# Designing a minibinder for a FabA/FabZ dehydratase

The surface in question is an exposed strand edge, bordered by a helix and by loops carrying hydrophobic side chains. It belongs to a Chromatiaceae beta-hydroxyacyl-(acyl-carrier-protein) dehydratase of the FabA/FabZ family. A 65-residue minibinder covers it with its fourth strand and a helix. All structures and outcomes here are computed, not measured, so every effect on binding is a prediction.

Target sequence: MTRAIRFSVPADHPALAGHFPGTPMVPGSVILERILALCPTGSSHLDFIKFQHPLIPGREAEVEFGPARDGRALDFRCLQSGRSICAGRLTITP

Starting binder: MRIDIENGVAEIEIEEEKNSITSEVTITYDDGRVREVEIDLPNDPEYRKYAMDEAMKLIEVVIRQ

In silico complex, binder last:
């Protein structure tokens, strides 16, 4: 079963400076770092990620991690307000 | 665009279409490992201006692992 973990990127996050005046969005690099830190297996490497929609700072988002596949791969997706922000796969390091 | 990294190469392709900009990053390490990032953004002057910067930042996160 999936594991859903809630998070938010604060609107005053330093990486957001100048990242689009009047149209705030979280950089993909920040999102990826959060997903890697939230990974329940502790040690993993990115296999691939596809960013589909911008993440709005200061509002709650969640990351859903799929069940481990053969103990080696973990699918994930990040959602905010019903929109798919990104999806991908991590390789689990033994 | 190709960027040499310590243990491989990162390749960035940006394809601009009528309604979207797609940035594709492929990182290929010397030992054959491959990592992929895709970024779909609306074709908006603001997003187009920063597409390469986003790709570069994502490369840094991936190679830092």
């Amino acid at each position: 079963m999936t594991r859903a973990i809630r998070f938010s990127v604060p609107a005053d996050h330093p990486a957001l400076a100048g990242h689009f005046p009047g149209t705030p969005m979280v950089p993909g690099s920040v999102i990826l770092e959060r997903i890697l830190a939230l990974c329940p297996t502790g040690s993993s490497h990115l296999d691939f990620i596809k960013f589909q929609h911008p993440l709005i700072p200061g509002r709650e988002a969640e990351v859903e991690f799929g069940p481990a596949r053969d103990g080696r791969a973990l699918d994930f997706r990040c959602l905010q307000s019903g929109r798919s922000i990104c999806a991908g796969r991590l390789t689990i390091t033994p | 665009m190709r960027i040499d990294i310590e243990n491989g190469v990162a390749e960035i392709e940006i394809e601009e279409e009528k309604n979207s900009i797609t940035s594709e990053v492929t990182i290929t390490y010397d030992d054959g490992r491959v990592r992929e990032v895709e970024i779909d953004l609306p074709n908006d002057p603001e997003y187009r201006k920063y597409a390469m910067d986003e790709a570069m930042k994502l490369i840094e996160v991936v190679i830092r692992q």

All replacements are in the binder, and each step is compared with the best design so far, initially the starting one.

## Step 1

Problem: What follows from D to E at position 40, L to I at position 41 and Q to L at position 65?

Solution: The modelled interaction gets much weaker, and the set is dropped. Binder D40 pairs with the backbone of target F51, L41 grazes target M25, and Q65 hydrogen-bonds to the backbone of target S44 and L46. Leucine lacks glutamine's polar amide, which may matter, but the variant has no reliable placement from which to assign blame.

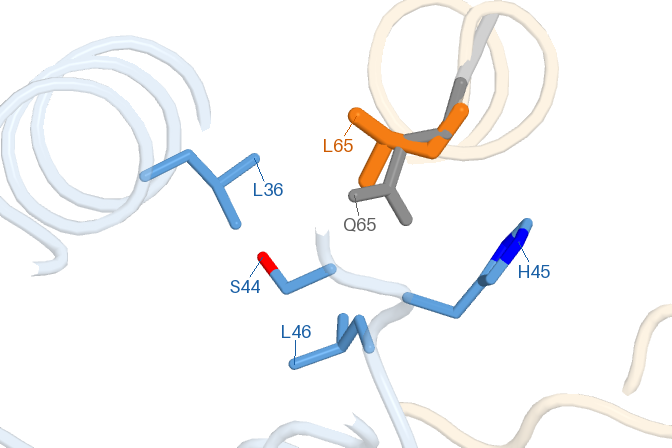
Q to L at position 65 beside target L36, S44, H45 and L46, with old side chains gray, new ones orange and target residues blue. In every panel, a dashed line is a polar contact in that particular model; some don't hold up in repeat predictions, and the text doesn't count them.

## Step 2

Problem: What does reversing a charge, E to K at position 36, do?

Solution: Predicted binding is essentially unchanged, and glutamate stays. Either residue pairs with target D47 and I49 through backbone hydrogen bonds, which need no particular side chain.

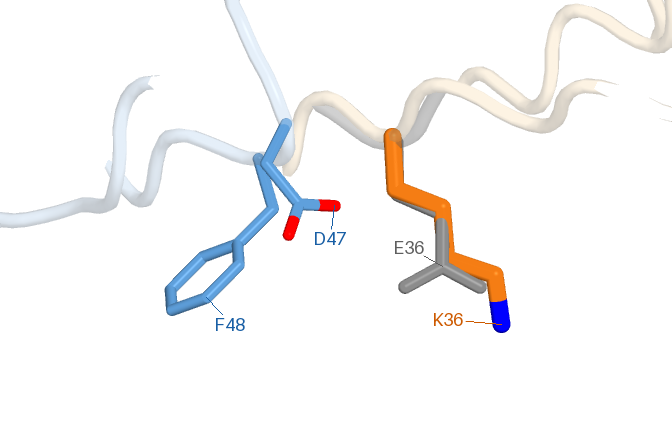
E to K at position 36, near target D47 and F48.

## Step 3

Problem: How does V to F at position 37 fare?

Solution: It is predicted to impair binding and is set aside. On the binder's strand, valine rests against target I49 and F51, whereas phenylalanine meets only I49. The large, flat ring may fit this space poorly.

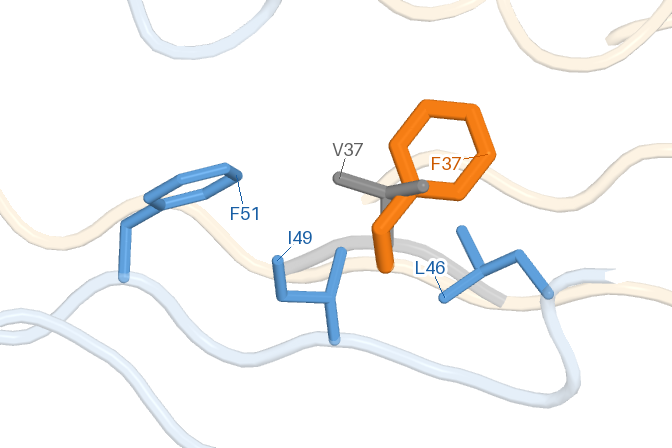
V to F at position 37, near target L46, I49 and F51.

## Step 4

Problem: What comes of T to V at position 26, K to G at position 57 and L to V at position 58?

Solution: The modelled interaction gets stronger, and all three are carried forward. Binder position 26 makes no lasting target contact, and 57 only brushes target S29, before and after. In the binder's helix, V58 keeps leucine's contacts with target G28 and F51 but gives up S29 and L32. Lost contacts do not explain a gain, and no single replacement can be credited.

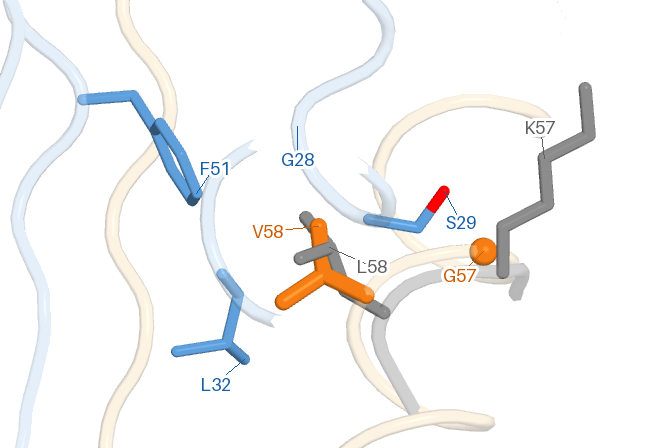
L to V at position 58 and K to G at position 57, with target G28, S29, L32 and F51.

## Step 5

Problem: What about G to K at position 57, V to L at position 58 and V to I at position 61?

Solution: Together they are predicted to impair binding, so none is kept. Binder L58 regains target S29 and L32 but leaves G28, while I61 covers target S29, L32 and E33 just as valine does. With step 4, this suggests that smaller residues suit this helix face.

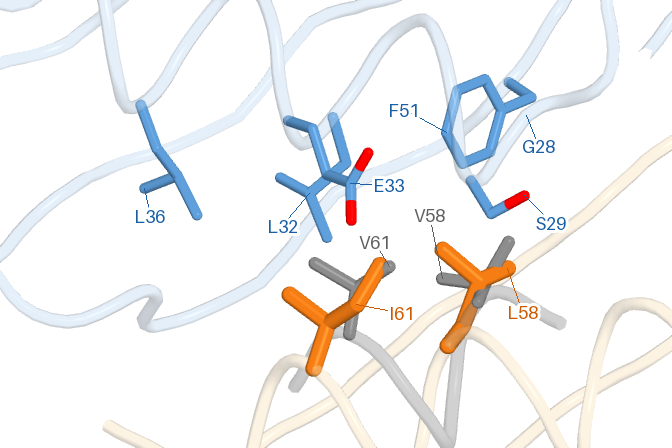
V to I at position 61 and V to L at position 58, facing target G28, S29, L32, E33, L36 and F51.

## Step 6

Problem: What happens with V to S at position 37, I to V at position 39 and E to K at position 46?

Solution: The modelled interaction weakens sharply, and the set is discarded. Binder S37 hardly reaches target I49 and F51, V39 still meets F51, and position 46 moves from target F20 to T23 and M25. A small polar serine beside hydrophobic residues is a plausible cause, though it is not tested alone.

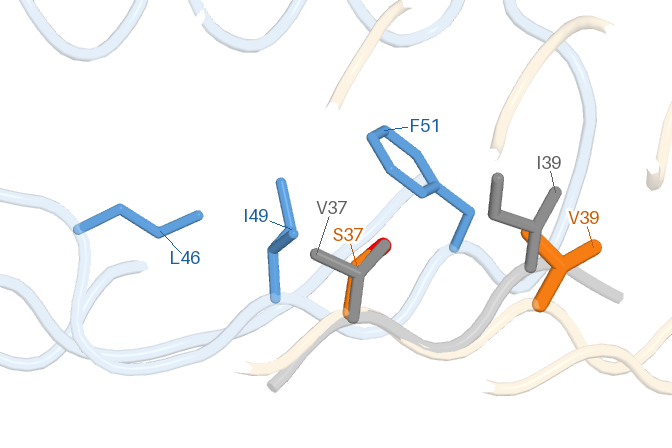
V to S at position 37 and I to V at position 39, with target L46, I49 and F51.

## Step 7

Problem: What is the effect of E to K at position 6, R to K at position 35 and E to L at position 36?

Solution: Predicted binding holds level, and nothing is adopted. Binder position 6 stays clear of the target, and L36 preserves the strand pairing. K35 lies against target L46 but lacks arginine's hydrogen bond to that residue's backbone.

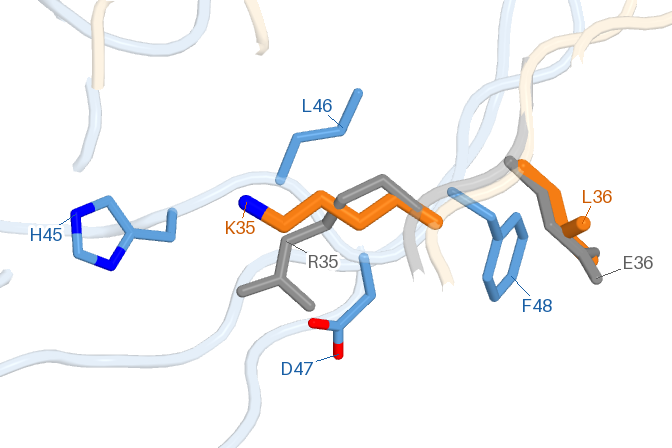
E to L at position 36 and R to K at position 35, along target H45, L46, D47 and F48.

## Step 8

Problem: How do E to A at position 36, I to L at position 39 and E to M at position 46 fare?

Solution: The modelled interaction gets weaker, and they are dropped. Binder A36 keeps the backbone pairing, L39 still touches target F51, and M46 adds target T23 to F20. These contacts offer no explanation, although leucine generally favors strands less than isoleucine does.

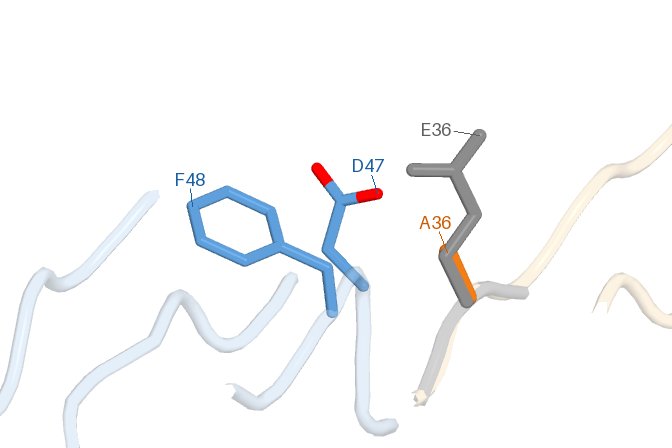
E to A at position 36, near target D47 and F48.

## Step 9

Problem: What does R to K at position 35 do by itself?

Solution: The predicted interaction is about as strong as before, so arginine remains. Lysine trades the hydrogen bond to target L46 and contact with target D47 for simple packing against L46. That bond appears dispensable.

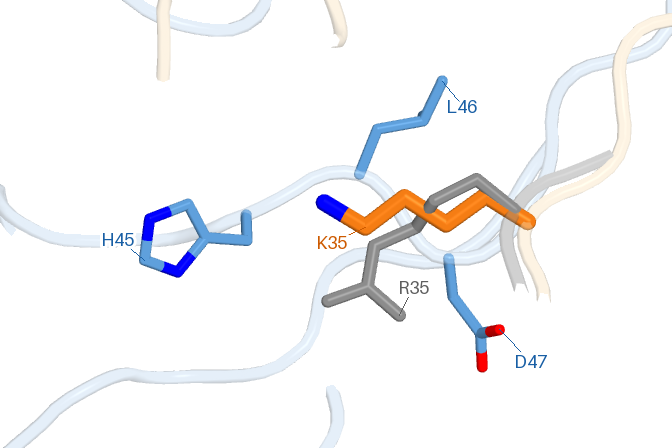
R to K at position 35, beside target H45, L46 and D47.

## Step 10

Problem: What results from V to I at position 37, D to N at position 40 and R to N at position 64?

Solution: The trio is predicted to improve binding and joins the best design so far. Binder N40 keeps the strand pairing and adds a hydrogen bond to the backbone of target F51, plausibly because its amide can donate where aspartate cannot. I37 touches target I49 but no longer F51, and N64 forfeits a salt bridge to target E33. Their separate contributions are unknown.

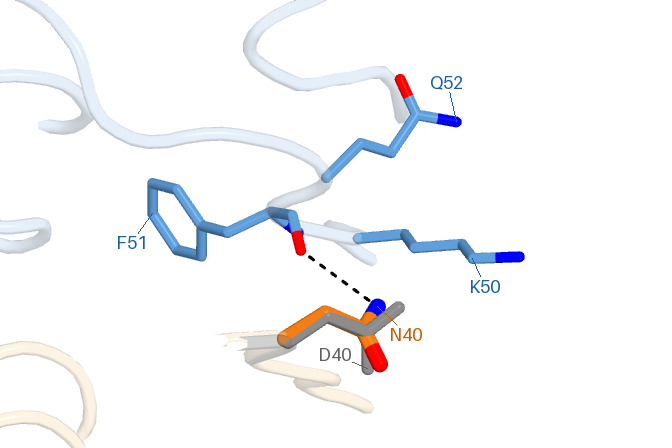
D to N at position 40, with target K50, F51 and Q52.

## Step 11

Problem: What follows from N to Y at position 40, V to Y at position 62 and Q to Y at position 65?

Solution: Predicted binding is impaired, and the tyrosines are rejected. Binder Y40 reaches target F48 and K50, and Y62 reaches target H45 and L46, but Y65 loses the hydrogen bonds to target S44 and L46. The binder shifts and its strand pairing slips, perhaps to accommodate the rings.

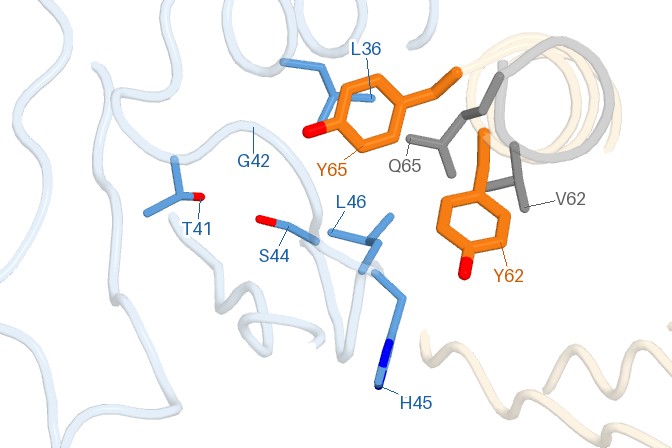
Q to Y at position 65 and V to Y at position 62, with the old binder laid onto the new pose, near target L36, T41, G42, S44, H45 and L46.

## Step 12

Problem: What about E to Y at position 36, Y to I at position 47 and V to Y at position 58?

Solution: The modelled interaction becomes far weaker, and none is retained. Binder Y36 adds contacts with target F48 and K50, while I47 keeps target F20 and M25 but loses T23. Y58 hydrogen-bonds to the backbone of target G28, as binder E54 ceases to, and binder E38 loses its salt bridge to target K50. The rings may displace useful partners.

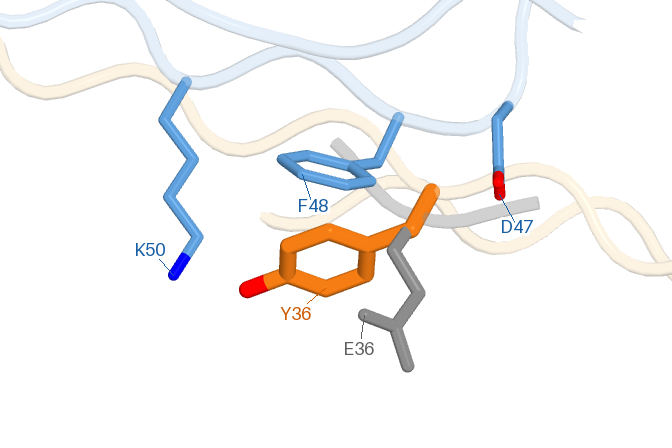
E to Y at position 36, with target D47, F48 and K50.

## Step 13

Problem: What does I to T at position 37 do?

Solution: It is predicted to impair binding severely, so isoleucine stays. Threonine touches both target I49 and F51, where isoleucine meets only I49, yet it brings a hydroxyl into hydrophobic surroundings. As with serine, polarity is the likely cost.

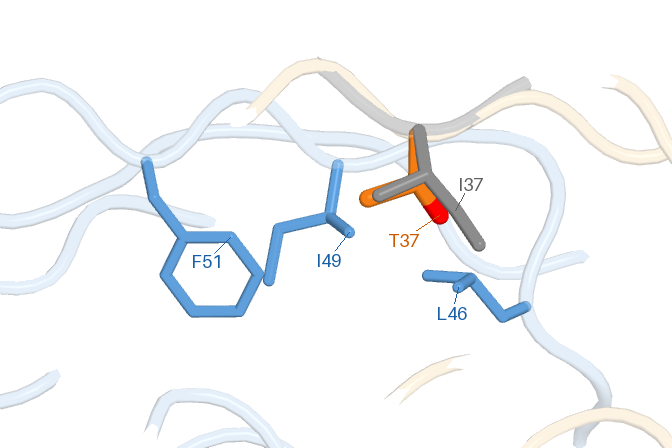
I to T at position 37, near target L46, I49 and F51.

## Step 14

Problem: How does L to R at position 41 fare?

Solution: The modelled interaction strengthens, and arginine is carried forward. At this end of the binder's strand, leucine lies against target M25, while arginine lies against target P54. Its long chain may cover the proline while leaving the charge in water.

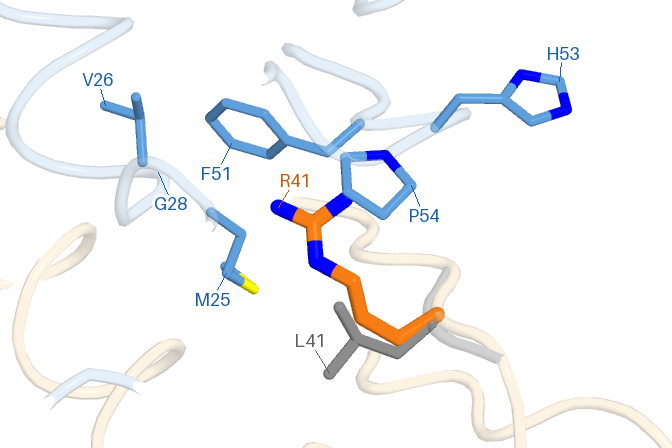
L to R at position 41, among target M25, V26, G28, F51, H53 and P54.

## Step 15

Problem: What comes of R to K at position 35, E to K at position 36 and Y to F at position 47?

Solution: The prediction scarcely moves, and the set is not adopted. The lysines behave as before, and binder N40 loses its extra hydrogen bond. Binder F47 covers target F20 and M25 as tyrosine does, so the hydroxyl seems unnecessary.

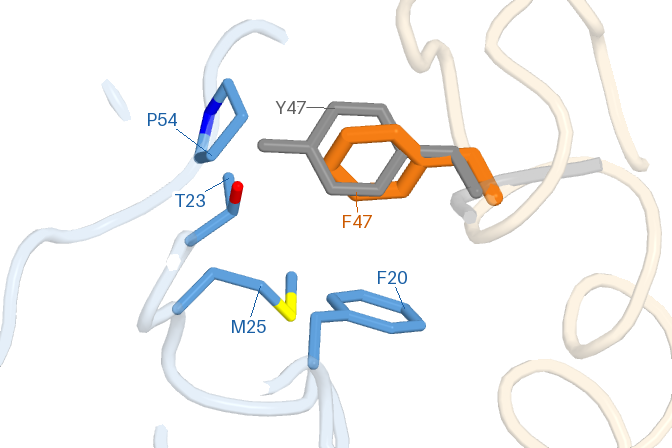
Y to F at position 47, with target F20, T23, M25 and P54.

## Step 16

Problem: What does R to K at position 35 do alone in the current design?

Solution: Predicted binding is again much the same, and arginine stays. Lysine merely skims target H45, L46 and D47, without arginine's hydrogen bond, which suggests that this side chain contributes little.

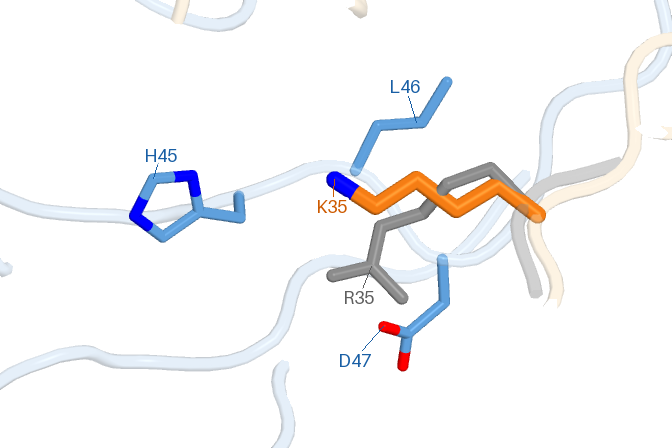
R to K at position 35, alongside target H45, L46 and D47.

## What the target wants

The best design overall comes from step 14 and includes the replacements of steps 4 and 10. Its interface is modelled with confidence, and it is predicted to bind far better than the start.

Final binder: MRIDIENGVAEIEIEEEKNSITSEVVITYDDGRVREIEINRPNDPEYRKYAMDEAMGVIEVVINQ

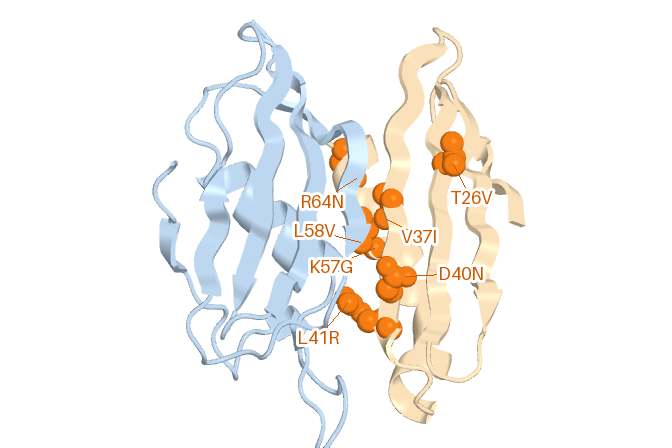
The final complex, with the target pale blue, the binder pale orange and side chains that differ from the start as orange spheres.

The predictions favor a strand whose positions 36, 38 and 40 pair with the backbone of target D47, I49 and F51. Binder position 37 needs a branched hydrophobic residue, valine or isoleucine, against target I49. Arginine is favored at 41, against target P54. The preferred design also has I39 on target F51 and N40 bonded to its backbone, though neither is tested alone. Position 35 accepts arginine or lysine, and 36 accepts either charge or leucine.

On the binder's helix, the predictions lean toward an aromatic ring at 47 over target F20 and M25, and compact valines at 58 and 61 against the target's helix. Binder Q65 caps the interface with hydrogen bonds to the backbone of target S44 and L46. These preferences rest on combined replacements.

The models argue against polar or aromatic residues at 37 and, less directly, against crowding the interface with tyrosines. Extra contacts alone do not bring stronger predicted binding.